# Design review of a nanobody against NusG

The target was the transcription termination/antitermination protein NusG from Ensifer adhaerens.

Target sequence: MMQHRGMKGQPIATQAKDGFRDRMRRITQASLKAATMKVTEMHPDSARWYCLHVKKGREFDVENTLAAANVEAYMPREKDSYIRRGKKIDVVQPAVPGYLLVRLVPSPEAFLGLRHQNHVVDFVGGTGGYHVVKDVHVAVFKALFGDGNAPRVATDKTIGQGTEADIVFGPFTGFRCVVTAVKWCREARASVRIDVQGRSFDIERMPLAHLKKL

Starting nanobody, numbered sequentially along the chain: QVQLVESGGGLVQAGGSLRLSCAASGSLSRYVVMGWYRQAPGKERELVAAILFTGFPYYADSVKGRFTISRDNAKNTVYLQMNSLKPEDTAVYYCNFESLGSDGGGGGEYDYWGKGTPVTVSS

The predicted pose of the binder on its target:
């Protein structure tokens, strides 16, 4: 007994598209198997935070891909507001454009799996390997950033282009940076450059309160 | 070269209090965070509390409201006041100071750890 072929009427292209999406999902999940929370839960003392450099404007896309593959990730966010046609609009945007954090047990398979994802540029790191972000800095940043409850440090208005400073809050705590620009919008934010073992990384939207001038 | 010396641990009954101190010998001109960690037998070391160079404290959920971290920058000393102690707080407590490197050598982090001070909370 066989159903008549024309009774369903579904286009072959629609079925091929659905099968393609399922295949791509399985390939993504297989690529990221070594980086999943399954692995970190089996080896919690070996799990480390790393900083992933991603294409600016694609931070949510990458976070969603990682979440769908059960990879623990943290993309720092902040609220912002703007006026459009006389109406106040609240938005949530990346606090550190082009970067997000991932927690994984380090292995060649985990690193390669993440580096091969769409919109992923690389891990932050240099000749000594990928930079490990200390657990305390992630925990403190998650708890205090964007909350409004943290004490505010007075803004140092002497910080400008060319200033050398230490980063003292957030996932880049401990790096010495050079300020490359300061944008004086509603809240002064700096663009800074760090050197990670011979490689240069640019970080935007750095609150001046997170910098300690030399 | 920095050495950390913890003190103030001991045996206490549940509901009691202890105050831990951690004094740094040597000069720490560029610290970022000072913290307390603990390790119970058979468990991994966990963060308990931290204080940023700004003075702002962080607490793990398991101790929030019961423990208070504070510091004396003139003495390079960090304190942990532990109130309403529970048997699950039994552990060796370690202090940790993190300072910045003098150059941009890959993150600029120096970790200094104390030898630990045991805390036992009896039921």
């Amino acid at each position: 007994m066989m159903q008549h072929r024309g009774m369903k009427g579904q286009p072959i292209a629609t079925q091929a598209k659905d099968g393609f999406r399922d295949r791509m999902r399985r390939i993504t999940q297989a690529s990221l198997k070594a980086a999943t929370m399954k692995v970190t839960e089996m080896h919690p003392d070996s799990a480390r935070w790393y900083c992933l450099h991603v294409k600016k404007g694609r931070e949510f896309d990458v976070e969603n891909t990682l979440a769908a593959a059960n990879v623990e990730a943290y993309m720092p966010r902040e609220k912002d507001s703007y006026i459009r046609r006389g109406k106040k609009i609240d938005v949530v945007q990346p606090a550190v454009p082009g970067y997000l954090l991932v927690r994984l047990v380090p292995s060649p398979e985990a690193f390669l799996g993440l580096r091969h994802q769409n919109h992923v540029v690389d891990f932050v790191g240099g000749t000594g390997g990928y930079h490990v972000v200390k657990d305390v800095h992630v925990a403190v940043f998650k708890a205090l950033f964007g909350d409004g409850n943290a004490p505010r440090v007075a803004t140092d208005k002497t910080i400008g282009q060319g200033t050398e400073a230490d980063i003292v809050f957030g996932p880049f705590t401990g790096f010495r940076c050079v300020v490359t620009a300061v944008k004086w919008c509603r809240e002064a934010r700096a663009s800074v450059r760090i050197d990670v073992q011979g490689r240069s990384f640019d970080i935007e939207r750095m609150p001046l309160a997170h910098l300690k001038k030399l | 070269q920095v050495q950390l010396v913890e003190s103030g641990g001991g045996l206490v009954q549940a509901g009691g209090s202890l105050r831990l101190s951690c004094a740094a010998s040597g000069s720490l001109s560029r610290y970022v965070v000072m913290g307390w960690y603990r390790q119970a037998p058979g468990k991994e070391r966990e963060l308990v509390a931290a204080i940023l160079f700004t003075g702002f404290p962080y607490y793990a959920d398991s101790v929030k409201g019961r423990f208070t971290i504070s510091r004396d920058n003139a003495k390079n000393t960090v304190y942990l006041q532990m109130n309403s102690l529970k048997p699950e707080d039994t552990a060796v407590y370690y202090c940790n100071f993190e300072s910045l490197g003098s150059d941009g050598g890959g993150g600029g982090e120096y970790d200094y750890w104390g030898k630990g001070t045991p805390v036992t909370v009896s039921s």

All structures were modelled, and every statement about binding came from a prediction of the interface rather than a measurement.

1. Leu52Ile, in the binder's CDR2, was predicted to be beneficial. Leucine had rested against target Val140 and Phe169, and isoleucine kept both while also reaching Leu144 and Pro151. Elsewhere, binder Phe56 met target Asn149, and binder Leu100 left target Gly174. Branching closer to the backbone may have given a better fit to this hydrophobic patch. The variant became the working design.

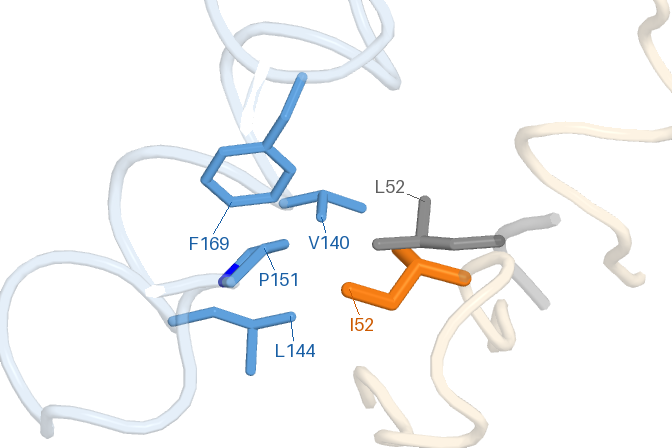
Leu52Ile beside target Val140, Leu144, Pro151 and Phe169, with the old side chain gray, the new one orange and target residues blue. These views use one predicted model apiece and draw its polar contacts as dashes; only those that persist from model to model count as bonds in the text.

2. Gly105Ala, in CDR3, was predicted to be neutral and was not kept. Alanine, like glycine, only grazed target Gly174 and Phe175, so the added methyl group apparently found little to do. Binder Phe56 traded target Asn149 for Val140 and Ala143, while binder Ile52 lost target Leu144.

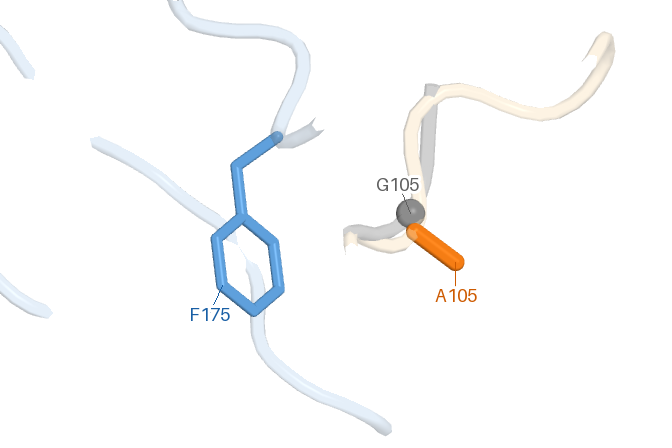
Gly105Ala near target Phe175.

3. For Phe53Arg + Asp103Gly, the predicted effect was beneficial. In CDR2, phenylalanine had lain against target Pro151 and Val168; arginine kept Val168 and reached Lys212, despite their like charges. Binder position 103, in CDR3, had no stable contact before or after. Binder Phe56 exchanged target Asn149 for Val140 and Ala143, and binder Ile52 lost target Leu144. These contacts did not explain the gain, and neither swap was tested alone. Both entered the working design.

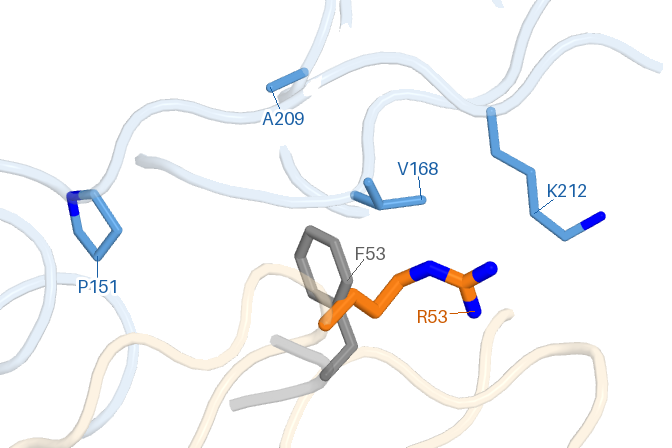
Phe53Arg with target Pro151, Val168, Ala209 and Lys212.

4. Tyr58Arg + Gly105Arg was predicted to be strongly deleterious and was dropped. In CDR2, Arg58 retained tyrosine's contacts with Ala139, Val140 and Ala143 on a target helix and added a hydrogen bond to the Ala139 backbone. Binder Arg105 merely skimmed target Gly174 and Phe175, and among other shifts, binder Phe56 lost target Val140. A charged side chain may have suited the nonpolar helix face less well than an aromatic ring, but the effects of the swaps could not be separated.

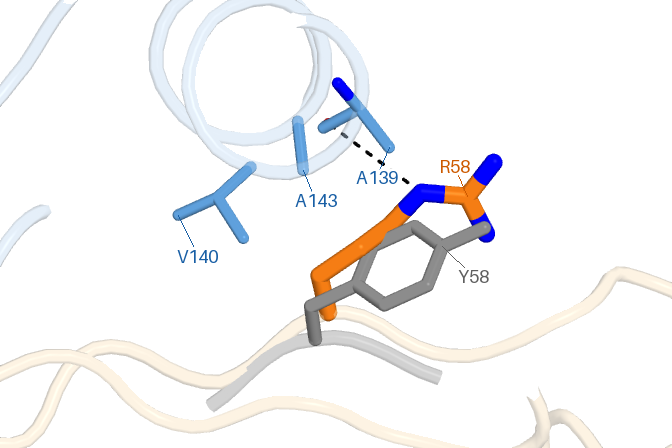
Tyr58Arg beside target Ala139, Val140 and Ala143.

5. Glu98Asp, in CDR3, had a deleterious predicted effect. Glutamate had lain against target Lys134 and His137, forming a salt bridge with the first and a hydrogen bond with the second. Aspartate preserved both polar links but lost the close fit against His137. Binder Arg30 also lost its salt bridge to target Asp166, and binder Gly104 its backbone hydrogen bond to target Arg176. Since the charge was unchanged, side-chain length probably mattered. The working design kept Glu98.

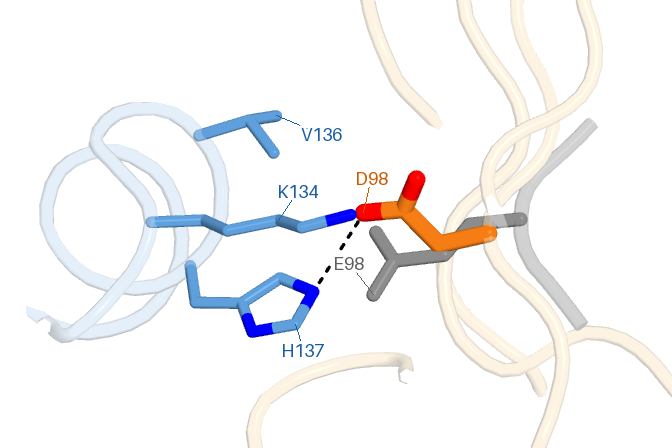
Glu98Asp with target Lys134, Val136 and His137.

6. The CDR3 swap Gly106Asp was predicted to be neutral and was set aside. Glycine's backbone hydrogen bond to target Gly174 gave way to glancing contact with Gly174 and Phe175. The loop appeared to compensate by slipping one residue along: binder Gly105 and Gly107 took over the backbone bonds to target Arg176 and Gly174. Binder Glu98 fitted less closely against target Lys134 and His137, while binder Glu109 reached that lysine.

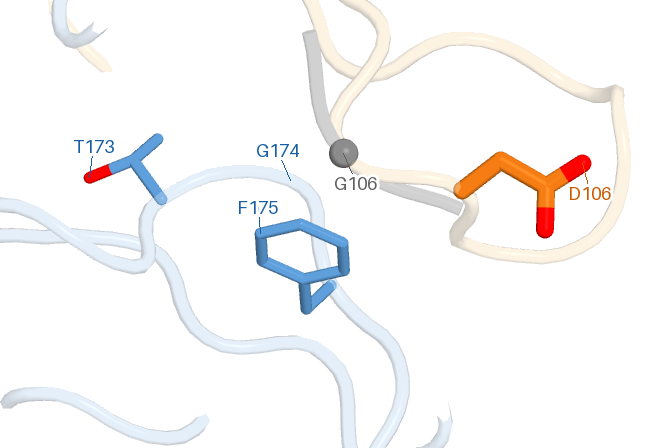
Gly106Asp near target Thr173, Gly174 and Phe175.

7. Together, Arg30Ser + Phe56Val were predicted to be deleterious, and neither was kept. In CDR1, serine gave up arginine's salt bridge to target Asp166 and found no lasting partner. In CDR2, phenylalanine had spanned target Val140, Ala143, Leu144 and Pro151, whereas valine reached only Leu144. Binder Ile52 and Thr54 picked up target Pro151, but the backbone bonds from binder Gly104 and Gly106 disappeared. Reduced hydrophobic coverage was a plausible cause, although Phe56Val was not tested alone.

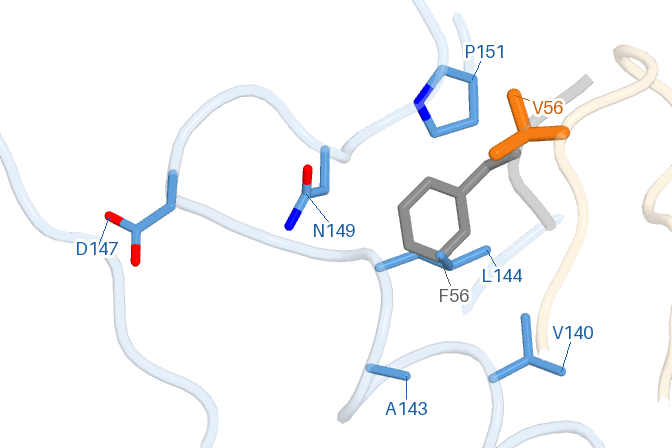
Phe56Val amid target Val140, Ala143, Leu144, Asp147, Asn149 and Pro151.

8. Ser29Asp + Gly105Ala came out neutral in the prediction, leaving the working design unchanged. Position 29 in CDR1 only brushed target Lys212 with either side chain, and the new negative charge formed no salt bridge. Binder Ala105 again stayed at the margin of target Gly174 and Phe175.

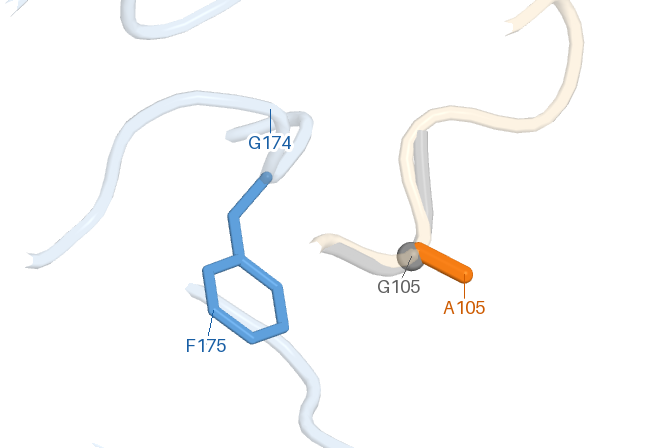
Gly105Ala beside target Gly174 and Phe175.

9. A neutral effect was predicted for Val33Leu + Ser102Leu, which was not carried forward. In CDR1, valine had just reached target Val136 and His137, and the longer leucine settled against Val136. In CDR3, Leu102 lost serine's faint contact with target Arg176. These changes may have been too small to matter, or may have cancelled out.

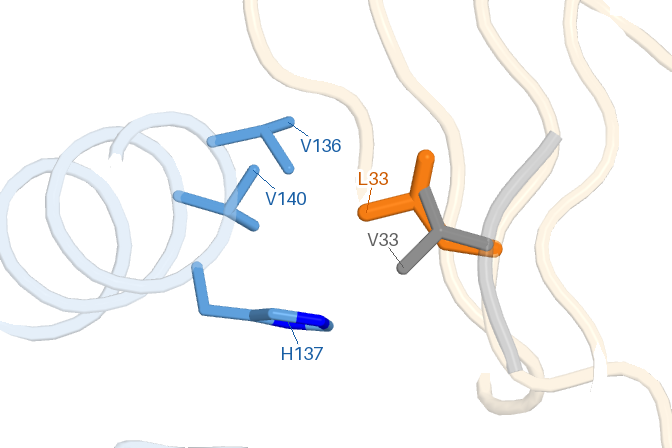
Val33Leu with target Val136, His137 and Val140.

10. Arg53Ala + Asp111Asn was predicted to be strongly deleterious. Alanine in CDR2 still touched target Val168 but no longer reached Lys212. Asparagine in CDR3 reduced the salt bridge with target Lys134 to a marginal contact. Binder Phe56 also came away from target Val140 and Ala143, while binder Leu100 gained target Gly174. Looser CDR2 packing, the missing charge pair or both could have been responsible. The working design retained Arg53 and Asp111.

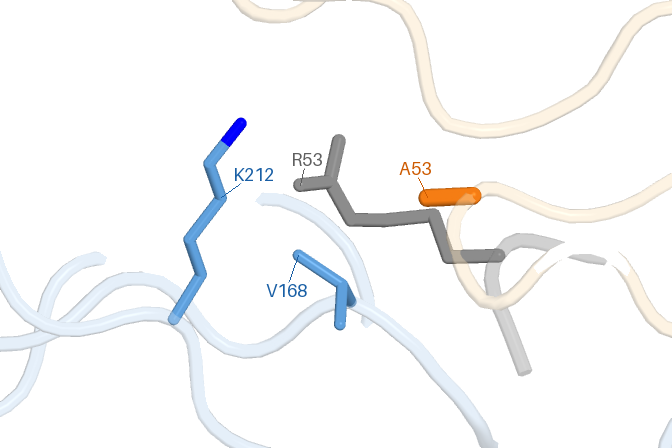
Arg53Ala near target Val168 and Lys212.

11. Arg30Asn, in CDR1, was predicted to be neutral and was not adopted. Arginine had formed a salt bridge with target Asp166 while sitting near the positive charge of target Arg176. Asparagine instead made a hydrogen bond to target Lys212. The salt bridge therefore looked replaceable, perhaps because nearby repulsion had offset part of its value.

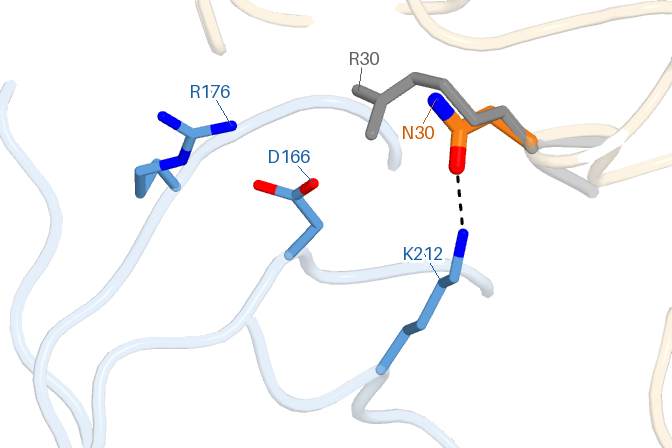
Arg30Asn with target Asp166, Arg176 and Lys212.

12. With Ser29Asp + Gly106Arg, the predicted effect was neutral, and the working design stood. Binder Asp29 remained on the fringe of target Lys212. Binder Arg106 lay against target Gly174 and Phe175 in place of glycine's backbone hydrogen bond, and binder Gly104 lost its bond to target Arg176. The new packing may have made up for the lost backbone pairing.

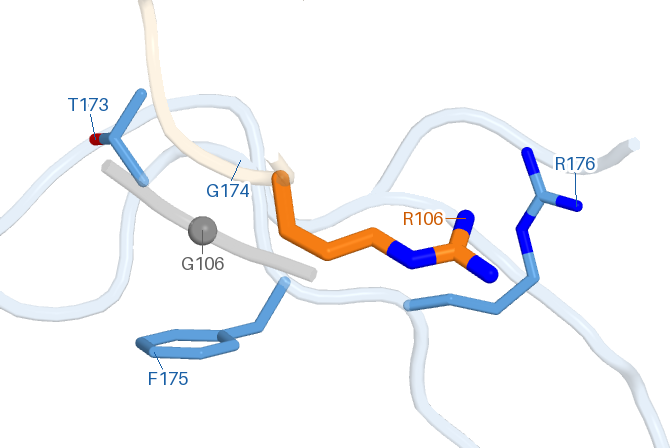
Gly106Arg alongside target Thr173, Gly174, Phe175 and Arg176.

13. Met34Lys, in CDR1, was neutral by prediction and was left out. Neither side chain had a stable contact with the target. Binder Arg30 lost both its salt bridge to target Asp166 and its closeness to target Arg176, again suggesting that this arrangement contributed little overall.

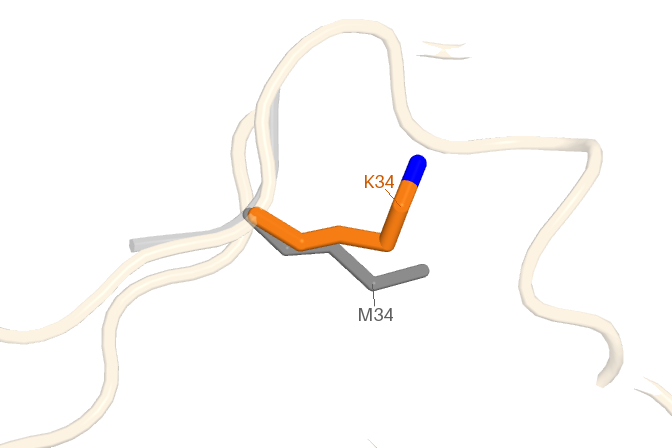
Met34Lys, with no target residue close enough to be drawn.

14. Tyr58Phe + Glu98Asp was predicted to be deleterious and was discarded. Without the hydroxyl, binder Phe58 kept target Ala139 and Val140 but lost Ala143. Binder Asp98 again held its polar links to target Lys134 and His137 while losing the packing against the histidine. Binder Leu100 gained target Gly174, and the backbone of binder Gly108 bonded to target Lys134. Glu98Asp had been deleterious alone and could account for the result, so the value of the hydroxyl remained uncertain.

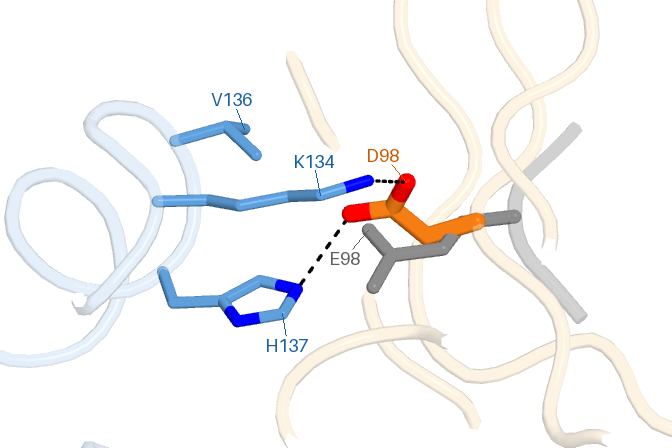
Glu98Asp beside target Lys134, Val136 and His137.

15. A strongly deleterious effect was predicted for Ile52Val + Glu98Trp, and the working design stayed as it was. Binder Val52 preserved the contacts with target Val140 and Phe169. Tryptophan spread across target Lys134, His137, Thr173 and Gly174, but lacked glutamate's salt bridge and hydrogen bond. Among other shifts, binder Arg53 lost target Val168. Broader contact probably could not replace the matched polar interactions, though a cost from the smaller valine could not be excluded.

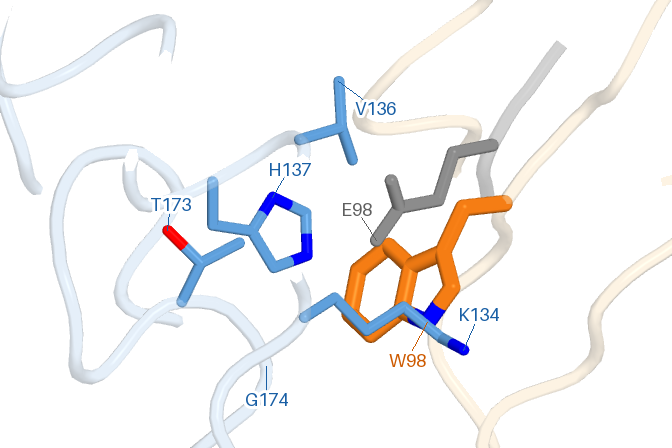
Glu98Trp among target Lys134, Val136, His137, Thr173 and Gly174.

16. Gly105Phe, in CDR3, was predicted to be neutral and was not retained. Even a large aromatic ring made only the passing contact with target Gly174 and Phe175 that glycine had made. Taken with the alanine variants, this suggested that the position faced no pocket to fill.

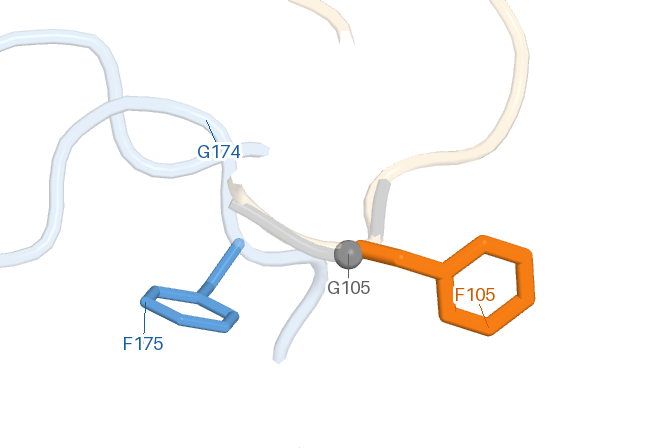
Gly105Phe near target Gly174 and Phe175.

17. The CDR3 pair Glu109Thr + Asp111Tyr had a neutral predicted effect and was not taken forward. Threonine gave up glutamate's packing against target Thr173 and Gly174 and its hydrogen bond to the Gly174 backbone, leaving only light contact. Tyrosine leaned against target Lys134 in place of aspartate's salt bridge. The loop's backbone bonds moved from binder Gly104 and Gly106 to Gly105 and Gly107. Neither acid appeared essential here, possibly because the aromatic contact and the shifted loop compensated.

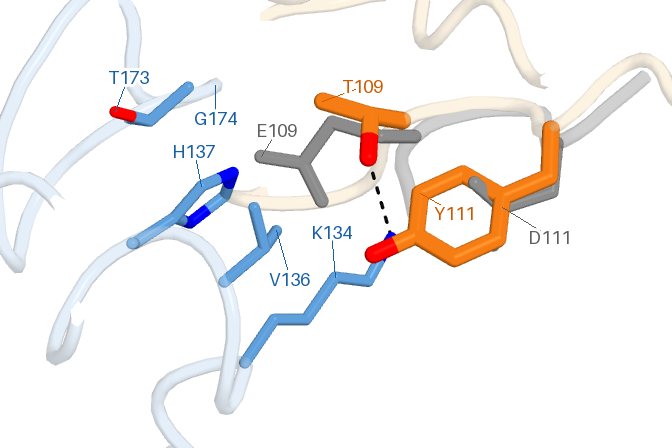
Glu109Thr + Asp111Tyr with target Lys134, Val136, His137, Thr173 and Gly174.

18. Val32Ile + Gly101Pro was predicted to be deleterious and was not kept. In CDR1, valine had touched target Val168 and Thr173, whereas isoleucine held only Val168. Position 101 in CDR3 had no stable contact as either residue, yet binder Gly104 and Gly106 lost their backbone bonds to target Arg176 and Gly174. Proline may have restricted the loop, or the bulkier isoleucine may have fitted poorly; the variant could not distinguish the two.

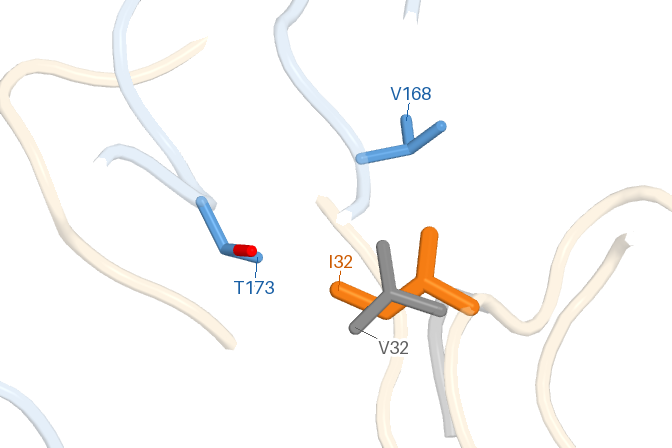
Val32Ile beside target Val168 and Thr173.

The best design overall was variant 3, carrying Leu52Ile + Phe53Arg + Asp103Gly. It was predicted to bind better than the starting nanobody, and its interface was modelled with confidence.

Final sequence: QVQLVESGGGLVQAGGSLRLSCAASGSLSRYVVMGWYRQAPGKERELVAAIIRTGFPYYADSVKGRFTISRDNAKNTVYLQMNSLKPEDTAVYYCNFESLGSGGGGGGEYDYWGKGTPVTVSS

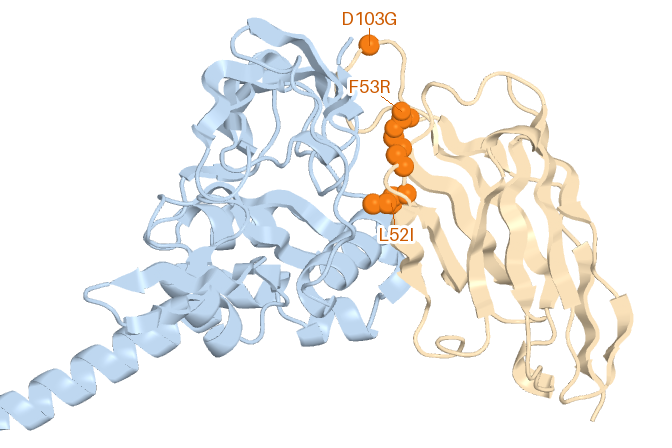
The whole final complex, with the target pale blue, the binder pale orange and the side chains that differ from the start as orange spheres.

The predictions favored a CDR2 that covered the target's nonpolar surface around Ala139, Val140, Ala143, Leu144, Pro151 and Phe169. Isoleucine was preferred to leucine at binder position 52, the only benefit traced to a single swap. Aromatic residues at binder positions 56 and 58 and a long side chain at 53 looked worth keeping, although that evidence came from paired swaps. Beside this patch, the predictions favored glutamate at binder position 98, with both the charge to pair with target Lys134 and the length to lie against target His137.

They also appeared to favor a flexible, glycine-rich CDR3 running along target Gly174 to Arg176, where backbone bonds could shift or give way to packing. Binder positions 29, 30, 33, 34, 102, 105, 106, 109 and 111 each accepted at least one swap without predicted gain or loss. The clearest change to avoid was shortening binder Glu98. Paired swaps also argued, less directly, against tryptophan at 98, small side chains at 53 or 56, arginine at 58, asparagine at 111, and isoleucine at 32 together with proline at 101.